# Reading a Nanobody Interface on a Receiver Domain

The target is a response regulator receiver protein from Cytophagales. The binder, a nanobody, covers a surface built mostly from one helix and a neighboring loop that leads into a second helix. One end of this surface is crowded with acidic side chains. Further along, greasy and aromatic residues surround an arginine. Receiver domains typically take up a phosphoryl group on a conserved aspartate.

All the structures here are computed models, and every statement about binding is a computational prediction, not a measurement.

Target sequence: MADDTRSIWLVDDDEDDLHLIQAAFFRAAPDLAIKALQDGDEVLAQLLSSPELPSLIMLDLNMTRTGGFQVLEAVRSDERYRQLPIVVLTTSTNPADQSRSKSLGASDFYSKPDHFDALTQLCKQLVRHWLSKQVD

Starting nanobody sequence: QVQLAETGGGLVQPGGARTLSCAASESIDRIFVMGWYRQAPGKPRELVAEITIYRSANYGDSLKGRFTISRDNAANTVNLQMNNLAPEDTALYYCNAIARRDGYYKEYWGQGTQVTVSS

Here is the predicted structure of the unmutated complex.
């Protein structure tokens, strides 16, 4: 019997951040499937080839090859993914980045927490909010 | 099998100090988070301190700045320096780690070491 666990995609070109975020999700929801993508260019291609959509994409803004704003814009330009939850998780604390993310269709915006406990609490909040209910 | 070995517990007088140490087995790839939790009788387990592989530390709210966590990544060890101990610090102290082993993230717990502060 296939495991029917919902999934989250993490998009961040910082390998160390990906490991810490995965560890935080493991503590928050150990049965959750996590797919990590280090290149923003991969996101749309992975969505098009995937048999099931993720329940949530967590997206960093500051990536060197294809930035998070470009990814967000590309994904939202495809009608199939207009309702897909995309949450920005980034080092930026700039209110302009938050405003631009919202205007491009981000579902929410968070600055990366300074401490692992805070990161874990954020992960618990995200799992409860996005993986336990459907969005419009 | 990964083993977390705690040392440094025991009886201490009020106002005293203790260093707890925890060593992880060398069989794991990387330990991303190490730390300490404690549990007094009849109370829930609570975070004392934890520290990431990049040495970013956070502490439980009840410690009033008396505890310092540090880690040695090469030795896979974590230390908790506890100062100005009081009877309310009496508890079983557990080492905790999150690491990747055999391609999977896993959480590990030590058996615990008792710290008893005399009243």
């Amino acid at each position: 019997m296939a495991d029917d666990t919902r999934s989250i995609w993490l998009v961040d070109d910082d390998e160390d951040d990906l490991h810490l975020i995965q560890a935080a999700f493991f503590r928050a929801a150990p049965d959750l499937a996590i797919k990590a993508l280090q290149d923003g260019d991969e996101v749309l291609a992975q969505l098009l080839s995937s048999p099931e959509l993720p329940s949530l994409i967590m997206l960093d803004l500051n990536m060197t090859r294809t930035g998070g704003f470009q990814v967000l814009e590309a994904v939202r330009s495809d009608e199939r993914y207009r309702q897909l939850p995309i949450v920005v998780l980034t080092t930026s604390t700039n209110p302009a980045d938050q405003s631009r993310s919202k205007s491009l269709g981000a579902s929410d915006f968070y600055s990366k927490p300074d401490h692992f406990d805070a990161l874990t609490q954020l992960c618990k909040q995200l799992v409860r909010h996005w993986l336990s209910k459907q969005v419009d | 099998q990964v083993q977390l070995a705690e040392t440094g517990g025991g009886l201490v007088q009020p106002g005293g100090a203790r260093t707890l140490s925890c060593a992880a087995s060398e069989s794991i790839d990387r330990i991303f988070v190490m730390g300490w939790y404690r549990q007094a009788p009849g109370k829930p387990r609570e975070l004392v301190a934890e520290i990431t592989i990049y040495r970013s530390a956070n502490y439980g709210d009840s410690l009033k700045g008396r505890f310092t966590i540090s880690r040695d990544n090469a030795a896979n060890t974590v230390n908790l320096q506890m100062n100005n101990l009081a009877p309310e610090d009496t508890a079983l102290y557990y080492c905790n780690a999150i690491a990747r082993r055999d391609g999977y993230y896993k959480e590990y717990w030590g058996q615990g070491t008792q710290v008893t502060v005399s009243s």

Residues are numbered sequentially along each chain, not by an antibody scheme. On the target, the acidic end comprises Asp14, Glu15, Asp16 and Asp17. His19, Leu20, Gln22, Ala23, Phe26 and Arg27 continue along the helix, and Asp114, His115, Phe116 and Asp117 form the neighboring edge. Each variant below is compared with the reference, the best design so far, which is at first the starting nanobody.

## 1. N58I and Y105H

Asn58, in the binder's CDR2, rested against target His115. Tyr105, in CDR3, hydrogen-bonded to His19 and lay against Gln22, Ala23 and Phe26. The replacements put isoleucine at 58 and histidine at 105.

The read on this pair was a probable large loss in predicted affinity, so the reference stayed. The model reached no trustworthy pose, leaving no new contacts to interpret. Histidine's smaller ring may have filled the space beside Phe26 less well, though the two replacements cannot be separated.

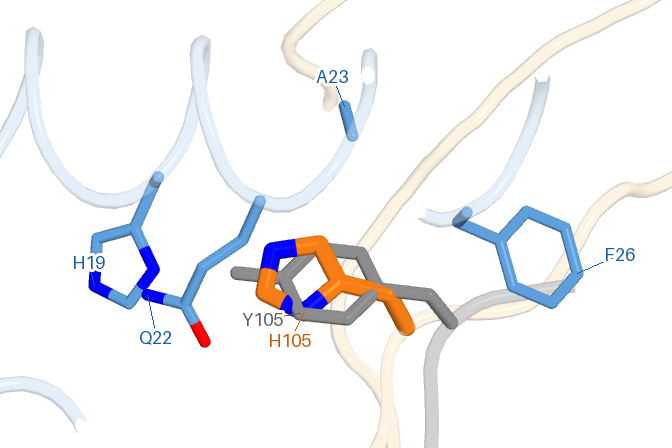
Y105H with target His19, Gln22, Ala23 and Phe26; the old side chain is gray, the new one orange and the target blue. The close-ups each come from a single predicted structure, whose polar contacts are dashed; the text follows the consensus of the predictions, so the two can differ.

## 2. V33I and E50D

Val33, in CDR1, packed against target Phe116. Glu50, in CDR2, formed a salt bridge with Arg27, touched Phe116 and hydrogen-bonded to the backbone of Asp117, despite sitting near that residue's like charge. Isoleucine replaced the valine and aspartate the glutamate.

Carrying both, the complex was predicted to be far less stable than the reference, which was kept. The binding pose was too uncertain to read. Aspartate keeps the negative charge but is shorter, so it may have reached Arg27 poorly; isoleucine's extra bulk could also have contributed.

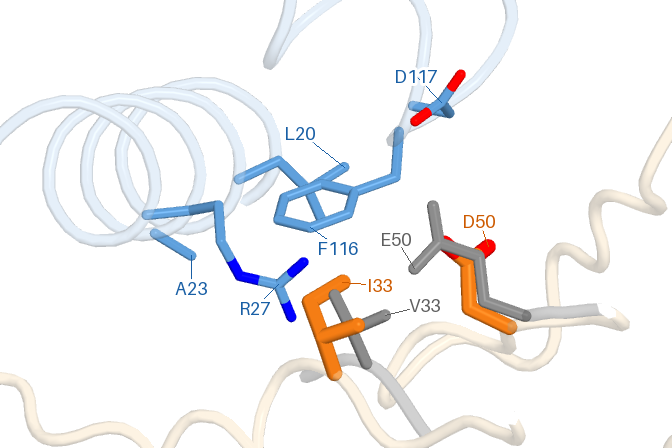
V33I and E50D beside target Leu20, Ala23, Arg27, Phe116 and Asp117.

## 3. E50G and I98Q

Glu50 was replaced again, this time by glycine, removing the side chain that paired with target Arg27. In CDR3, Ile98, which nestled among Ala23, Arg27 and Phe116, became glutamine.

In this binder, the pair sharply reduced predicted binding, and the reference did not change. No dependable placement on the target emerged. Glycine cannot form the salt bridge, and polar glutamine is probably a poorer match than isoleucine for a largely greasy pocket.

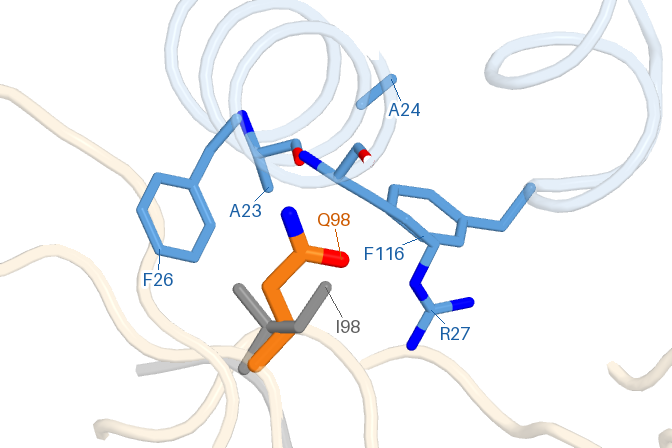
I98Q laid onto the earlier design's pose, with target Ala23, Ala24, Phe26, Arg27 and Phe116.

## 4. N58Q and Y105R

This variant returned to the positions of the first. Asn58, against target His115, became glutamine, and Tyr105, with its hydrogen bond to His19 and its packing on Gln22, Ala23 and Phe26, became arginine.

Set against the reference, the variant was predicted to bind far less well and was not carried forward. Its modelled position remained unresolved. Arginine brings a positive charge close to target Arg27 and gives up the aromatic ring, either of which could be unfavorable.

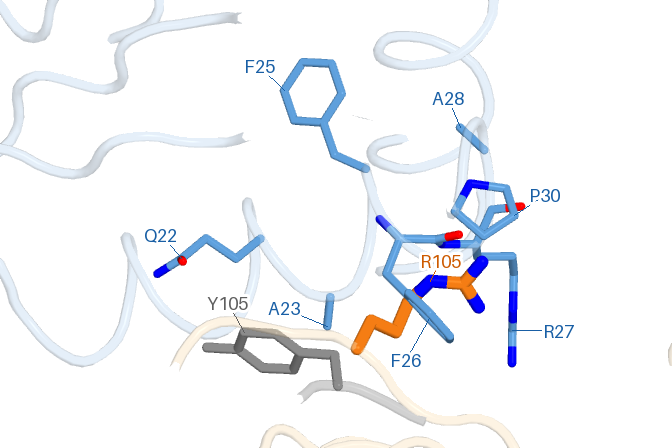
Y105R laid onto the earlier design's pose, near target Gln22, Ala23, Phe25, Phe26, Arg27, Ala28 and Pro30.

## 5. F32R and K106V

Phe32, in CDR1, lay against target His19. Lys106, near the end of CDR3, made only slight contact with Phe26. Arginine took the first position and valine the second.

Binding was evaluated computationally for the pair, which badly hurt the prediction; the reference remained in place. Again the model gave no reliable pose. Replacing a flat aromatic ring with a flexible, charged chain may have cost the packing on His19, even with acidic Asp16 nearby.

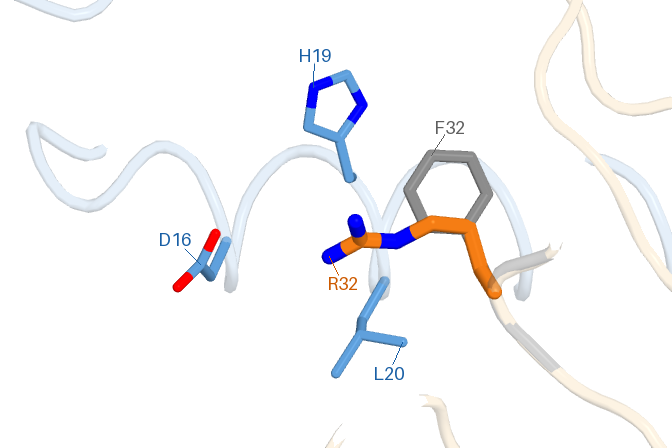
F32R laid onto the earlier design's pose, with target Asp16, His19 and Leu20.

## 6. R100L and D102R

Both positions lie in CDR3. Arg100 only grazed target His19, and Asp102 had no steady contact. Leucine replaced the arginine, and arginine replaced the aspartate.

With these replacements in the binder, its predicted affinity for the target rose greatly, and the variant became the new reference. Leu100 still only grazed His19, and Arg102 touched nothing consistently. Elsewhere, the binder's Arg30 now formed salt bridges with Glu15 and Asp16, and Ile53 packed on Asp16, while Glu50 lost its bond to the Asp117 backbone and Tyr54 its bond to Asp16. The direct contacts do not explain so large a gain; removing a negative charge from a binder that faces an acidic patch may have helped.

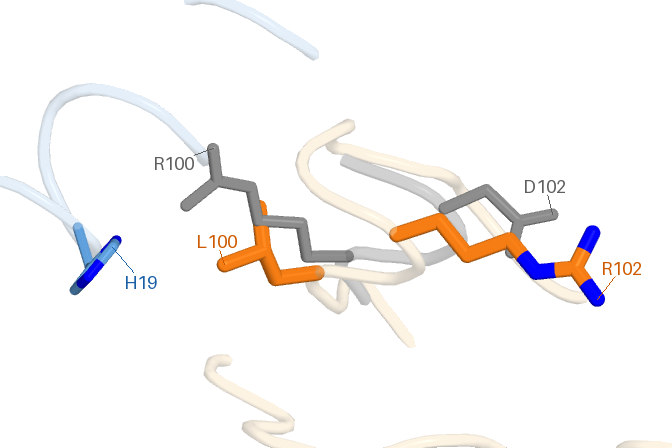
R100L and D102R, with target His19.

## 7. E50K and Y105K

In the new reference, Glu50 kept its salt bridge with target Arg27 and its packing on Phe116. Tyr105 hydrogen-bonded to His19 and Gln22 and lay against Gln22 and Phe26. Lysine replaced both.

The read was a probable large loss in predicted affinity, and the reference was retained. The model could not place this variant confidently. Both lysines would bring positive charge toward Arg27, so repulsion is a plausible cause, along with the loss of tyrosine's ring.

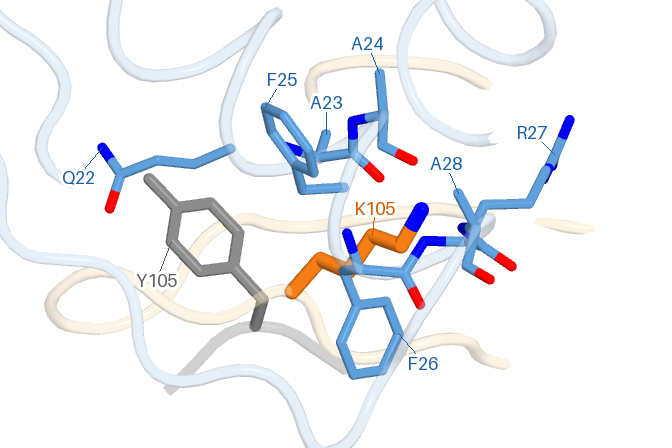
Y105K laid onto the earlier design's pose, near target Gln22, Ala23, Ala24, Phe25, Phe26, Arg27 and Ala28.

## 8. E50L and I98R

Glu50, the salt-bridge partner of target Arg27, became leucine. Ile98, packed among Ala23, Arg27 and Phe116, became arginine.

Carrying this pair, the complex was predicted to be far less stable than the reference, which stood. No binding arrangement could be trusted. Leucine cannot pair with Arg27, and an arginine at 98 would add like charge beside it; the two effects, if real, came together.

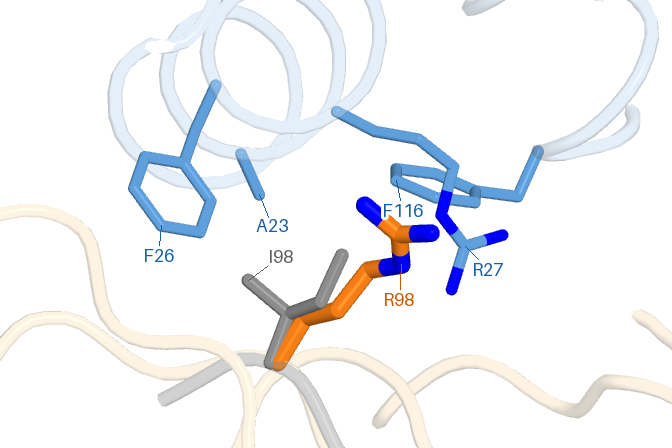
I98R laid onto the earlier design's pose, with target Ala23, Phe26, Arg27 and Phe116.

## 9. Y54R and N96E

Tyr54, in CDR2, packed on target Asp16 and Leu20 and hydrogen-bonded to Asp17. Asn96, in CDR3, hydrogen-bonded to Arg27. Arginine and glutamate, respectively, took their places.

In this binder, the pair left predicted binding about the same, and the reference was unchanged. Arg54 formed salt bridges with Asp14 and Asp17 while still packing on Leu20, and Glu96 formed one with Arg27. However, the binder's Glu107 lost its own salt bridge with Arg27. The new charge pairs may have been offset by that loss.

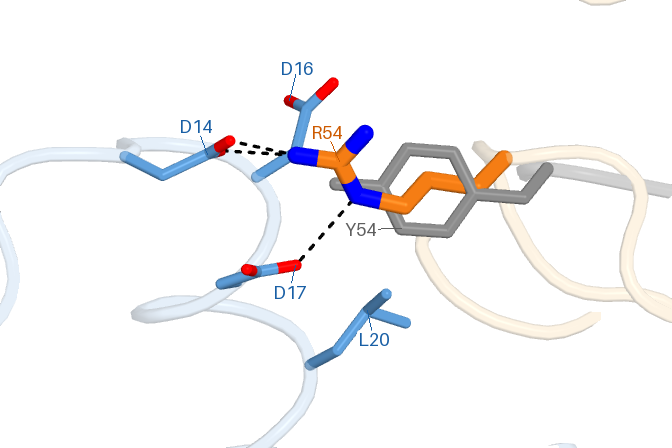
Y54R among target Asp14, Asp16, Asp17 and Leu20.

## 10. Y54R and S56T

Arginine again replaced Tyr54, which had the same contacts with target Asp16, Asp17 and Leu20. Nearby in CDR2, Ser56 hydrogen-bonded to the backbone of Asp114 and to His115; threonine replaced it.

Set against the reference, the variant's predicted binding was nearly indistinguishable, so it was not adopted. Arg54 bridged to Asp14 and Asp17 and packed on Asp16 and Leu20, but Thr56 only brushed Asp114 and His115. Glu50 regained its bond to the Asp117 backbone, whereas Thr52 lost Phe116 and Asn58 lost its contacts with Asp117. The acidic patch suited arginine's charge, but losses elsewhere may have balanced it.

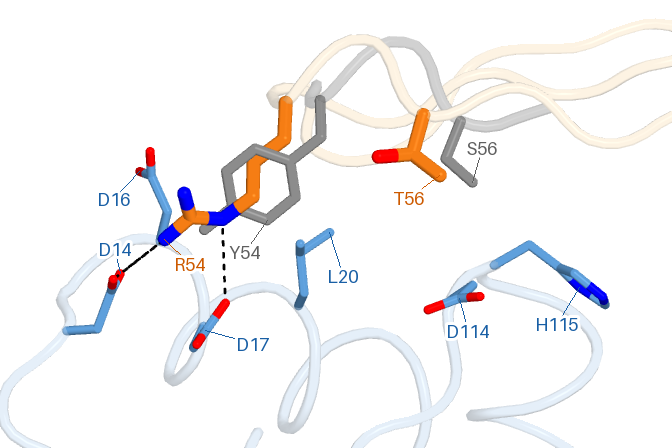
Y54R and S56T with target Asp14, Asp16, Asp17, Leu20, Asp114 and His115.

## 11. L100Q and K106I

Leu100 and Lys106, both in CDR3, made only light contact with target His19 and Phe26, respectively. The replacements were glutamine and isoleucine.

Binding was evaluated computationally for this pair, which plainly hurt the prediction, and the reference was kept. Both new side chains touched the same residues just as lightly. The one recorded loss was the packing of the binder's Ile53 on Asp16, which does not clearly account for the result.

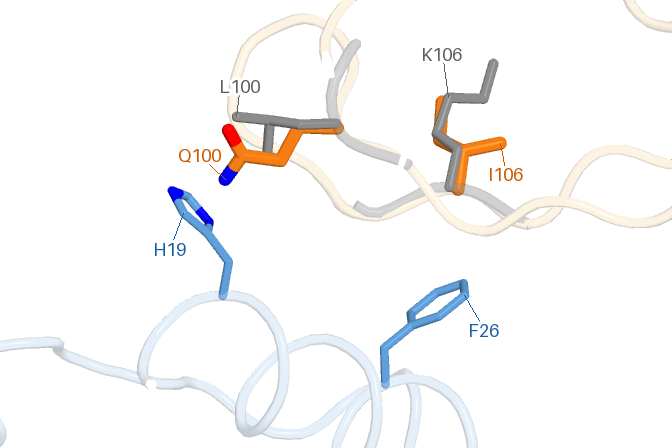
L100Q and K106I near target His19 and Phe26.

## 12. R30H and V33I

Arg30, in CDR1, formed salt bridges with target Glu15 and Asp16, and Val33 packed on Phe116. Histidine replaced the arginine, and isoleucine the valine.

With this pair in the binder, its predicted affinity for the target fell greatly; the reference held its place. The predicted pose was not dependable. Histidine is often uncharged near neutral pH, so it may have been a weaker partner for the acidic residues, but V33I could equally have contributed.

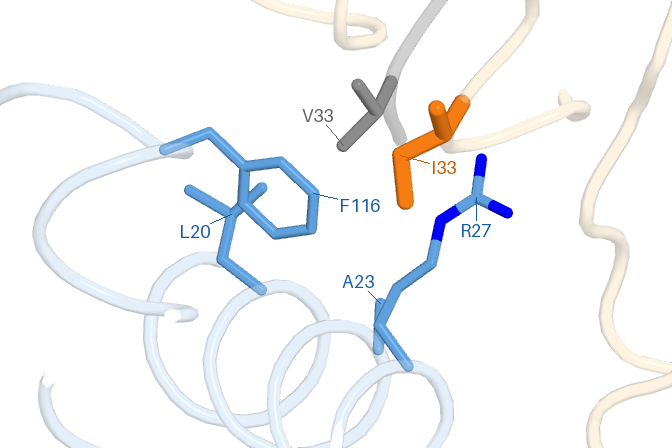
V33I with target Leu20, Ala23, Arg27 and Phe116.

## 13. F32L and N96L

Phe32 lay against target His19, and Asn96 hydrogen-bonded to Arg27. Leucine replaced both.

The read was a probable large loss in predicted affinity, and the reference was not replaced. The model did not settle on a credible pose. Leucine is greasy but has no aromatic ring to set against His19, and at 96 it cannot hydrogen-bond to Arg27 through its side chain.

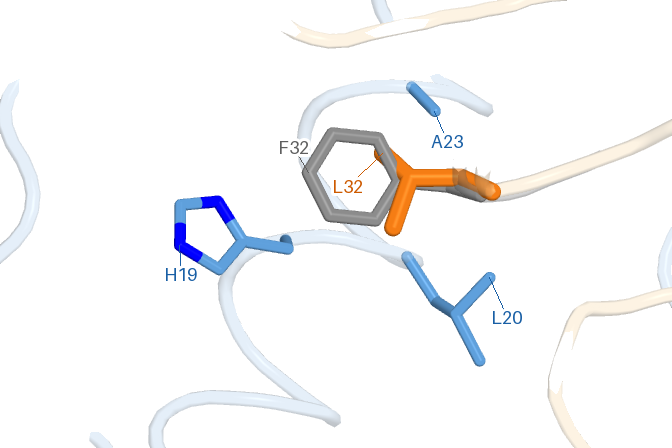
F32L with target His19, Leu20 and Ala23.

## 14. Y54K and R55L

Tyr54 packed on target Asp16 and Leu20 and hydrogen-bonded to Asp17. Its CDR2 neighbor, Arg55, had no steady contact. Lysine replaced the tyrosine, and leucine the arginine.

Carrying both, the complex was predicted to be more stable than the reference, a plain gain, and the variant became the new reference. Lys54 formed salt bridges with Asp14 and Asp17 while still packing on Asp16 and Leu20; Leu55 made no steady contact. Lysine's positive charge suits the acidic patch, but arginine made similar bridges in two earlier variants without a gain, so the role of R55L remains open.

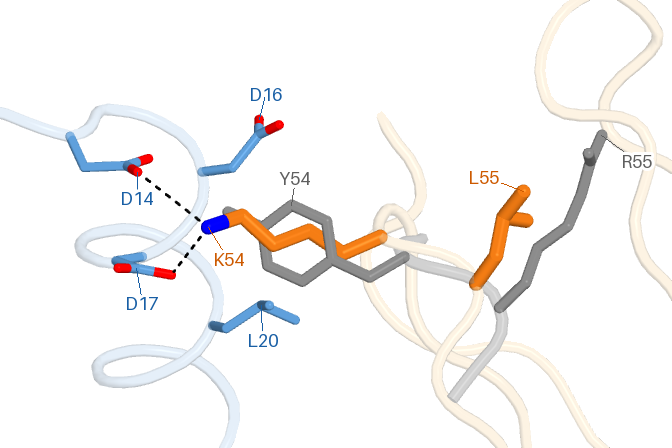
Y54K and R55L, with target Asp14, Asp16, Asp17 and Leu20.

## 15. I28V and K106R

Ile28, in CDR1, had no steady contact with the target, and Lys106 only skimmed Phe26. Valine and arginine replaced them.

In this binder, the pair did not noticeably alter predicted binding, and the reference carried on. Val28 remained without steady contact, and Arg106 skimmed Phe26 as lysine had. Both replacements preserved the general character of side chains that did little at the interface, which fits the small effect.

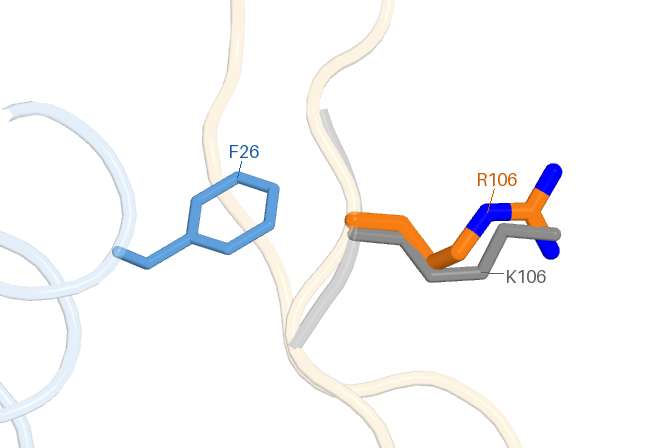
K106R near target Phe26.

## 16. K54H and A57Y

Lys54 held salt bridges with target Asp14 and Asp17 and packed on Asp16 and Leu20. Ala57, also in CDR2, made only slight contact with His115. Histidine and tyrosine replaced them.

Set against the reference, the variant was predicted to bind less well, and it was set aside. His54 kept the packing and hydrogen-bonded to Asp17, but both salt bridges were gone. Tyr57 gained little at His115, and Glu107 lost its packing on Phe26. The weaker charge match at 54 is a likely contributor.

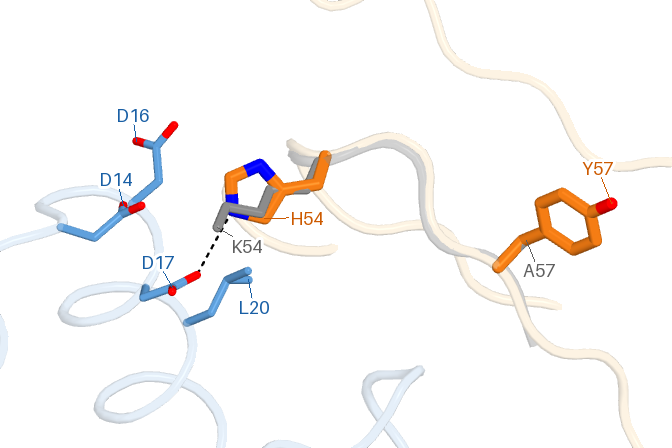
K54H and A57Y with target Asp14, Asp16, Asp17 and Leu20.

## 17. F32Y and L100I

Phe32 packed on target His19, which Leu100 only grazed. Tyrosine replaced the phenylalanine, and isoleucine the leucine.

Binding was evaluated computationally for the pair, which neither clearly helped nor hurt the prediction, so the reference stayed. Tyr32 still packed on His19, and Ile100 still grazed it, although Arg30 lost its salt bridge with Glu15. Keeping an aromatic ring at 32 probably preserved the main contact.

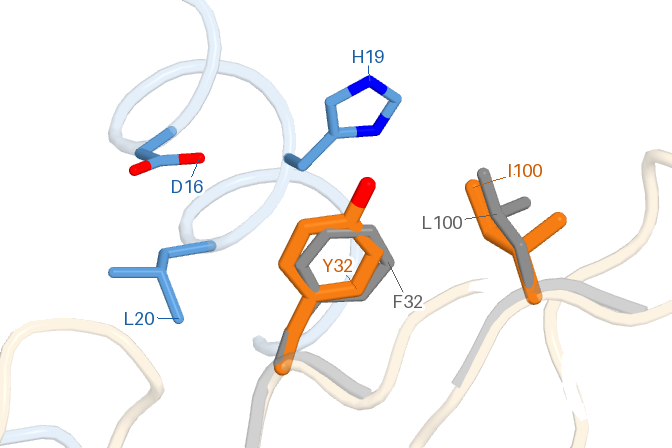
F32Y and L100I with target Asp16, His19 and Leu20.

## 18. K54Y and N58S

Lys54 bridged to target Asp14 and Asp17 and packed on Asp16 and Leu20. Asn58 packed on His115 and Asp117 and hydrogen-bonded to the Asp117 backbone. Tyrosine and serine replaced them.

With this pair in the binder, its predicted affinity for the target fell greatly, and the reference was retained. Tyr54 hydrogen-bonded to Asp16 and kept the packing, but the salt bridges disappeared. Ser58 touched only His115, and Arg30 lost Glu15. Serine's shorter side chain may have given up the hold on Asp117, adding to the lost charge pairing.

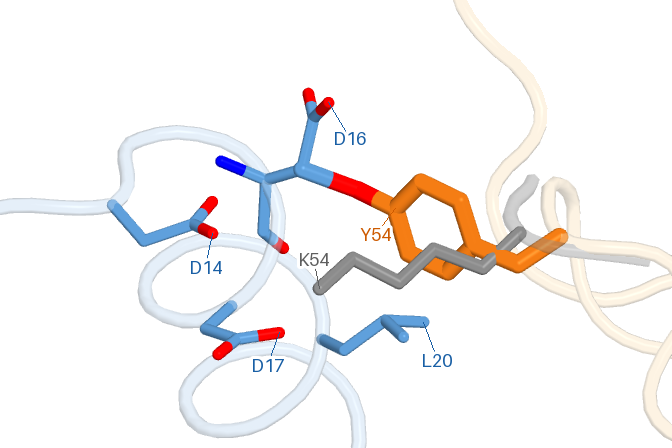
K54Y with target Asp14, Asp16, Asp17 and Leu20.

## The final design

The best design overall was the variant carrying R100L, D102R, Y54K and R55L. It was predicted to bind far better than the starting nanobody, with a confidently modelled interface.

Final nanobody sequence: QVQLAETGGGLVQPGGARTLSCAASESIDRIFVMGWYRQAPGKPRELVAEITIKLSANYGDSLKGRFTISRDNAANTVNLQMNNLAPEDTALYYCNAIALRRGYYKEYWGQGTQVTVSS

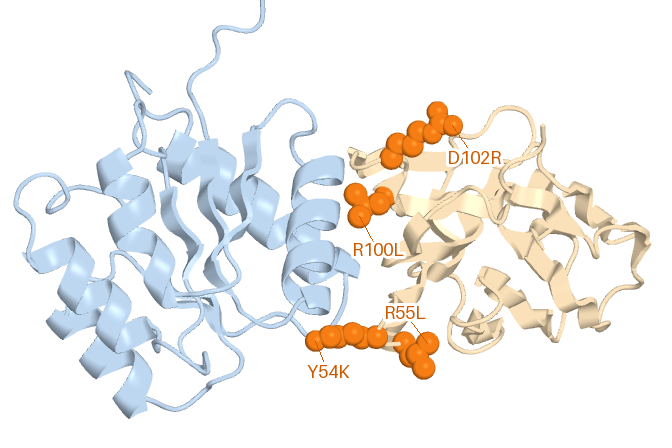
The whole final complex, with the target pale blue, the binder pale orange and the side chains changed from the start as orange spheres.

## What this target wants from a binder

The predictions favor positive charge facing the acidic end: arginine at binder position 30 and lysine at 54, where salt bridges can form while the side chain still packs on Leu20. Charge at 54 was not sufficient alone, since arginine there brought no gain alongside other replacements.

Around target Arg27, they favor glutamate at 50, isoleucine at 98 and tyrosine at 105. Every replacement tried at these positions accompanied a large predicted loss, though always in a pair. Added positive charge here looks especially risky. At 96, a side chain able to engage Arg27 seems preferable: glutamate was tolerated in one pair, while leucine appeared in a much weaker one.

An aromatic residue suits position 32, against His19, and valine at 33 and asparagine at 58 are best left alone, with the same caution about pairs. Residues with little contact still deserve care: the changes at 100 and 102 accompanied the largest predicted gain, for reasons the contacts do not reveal.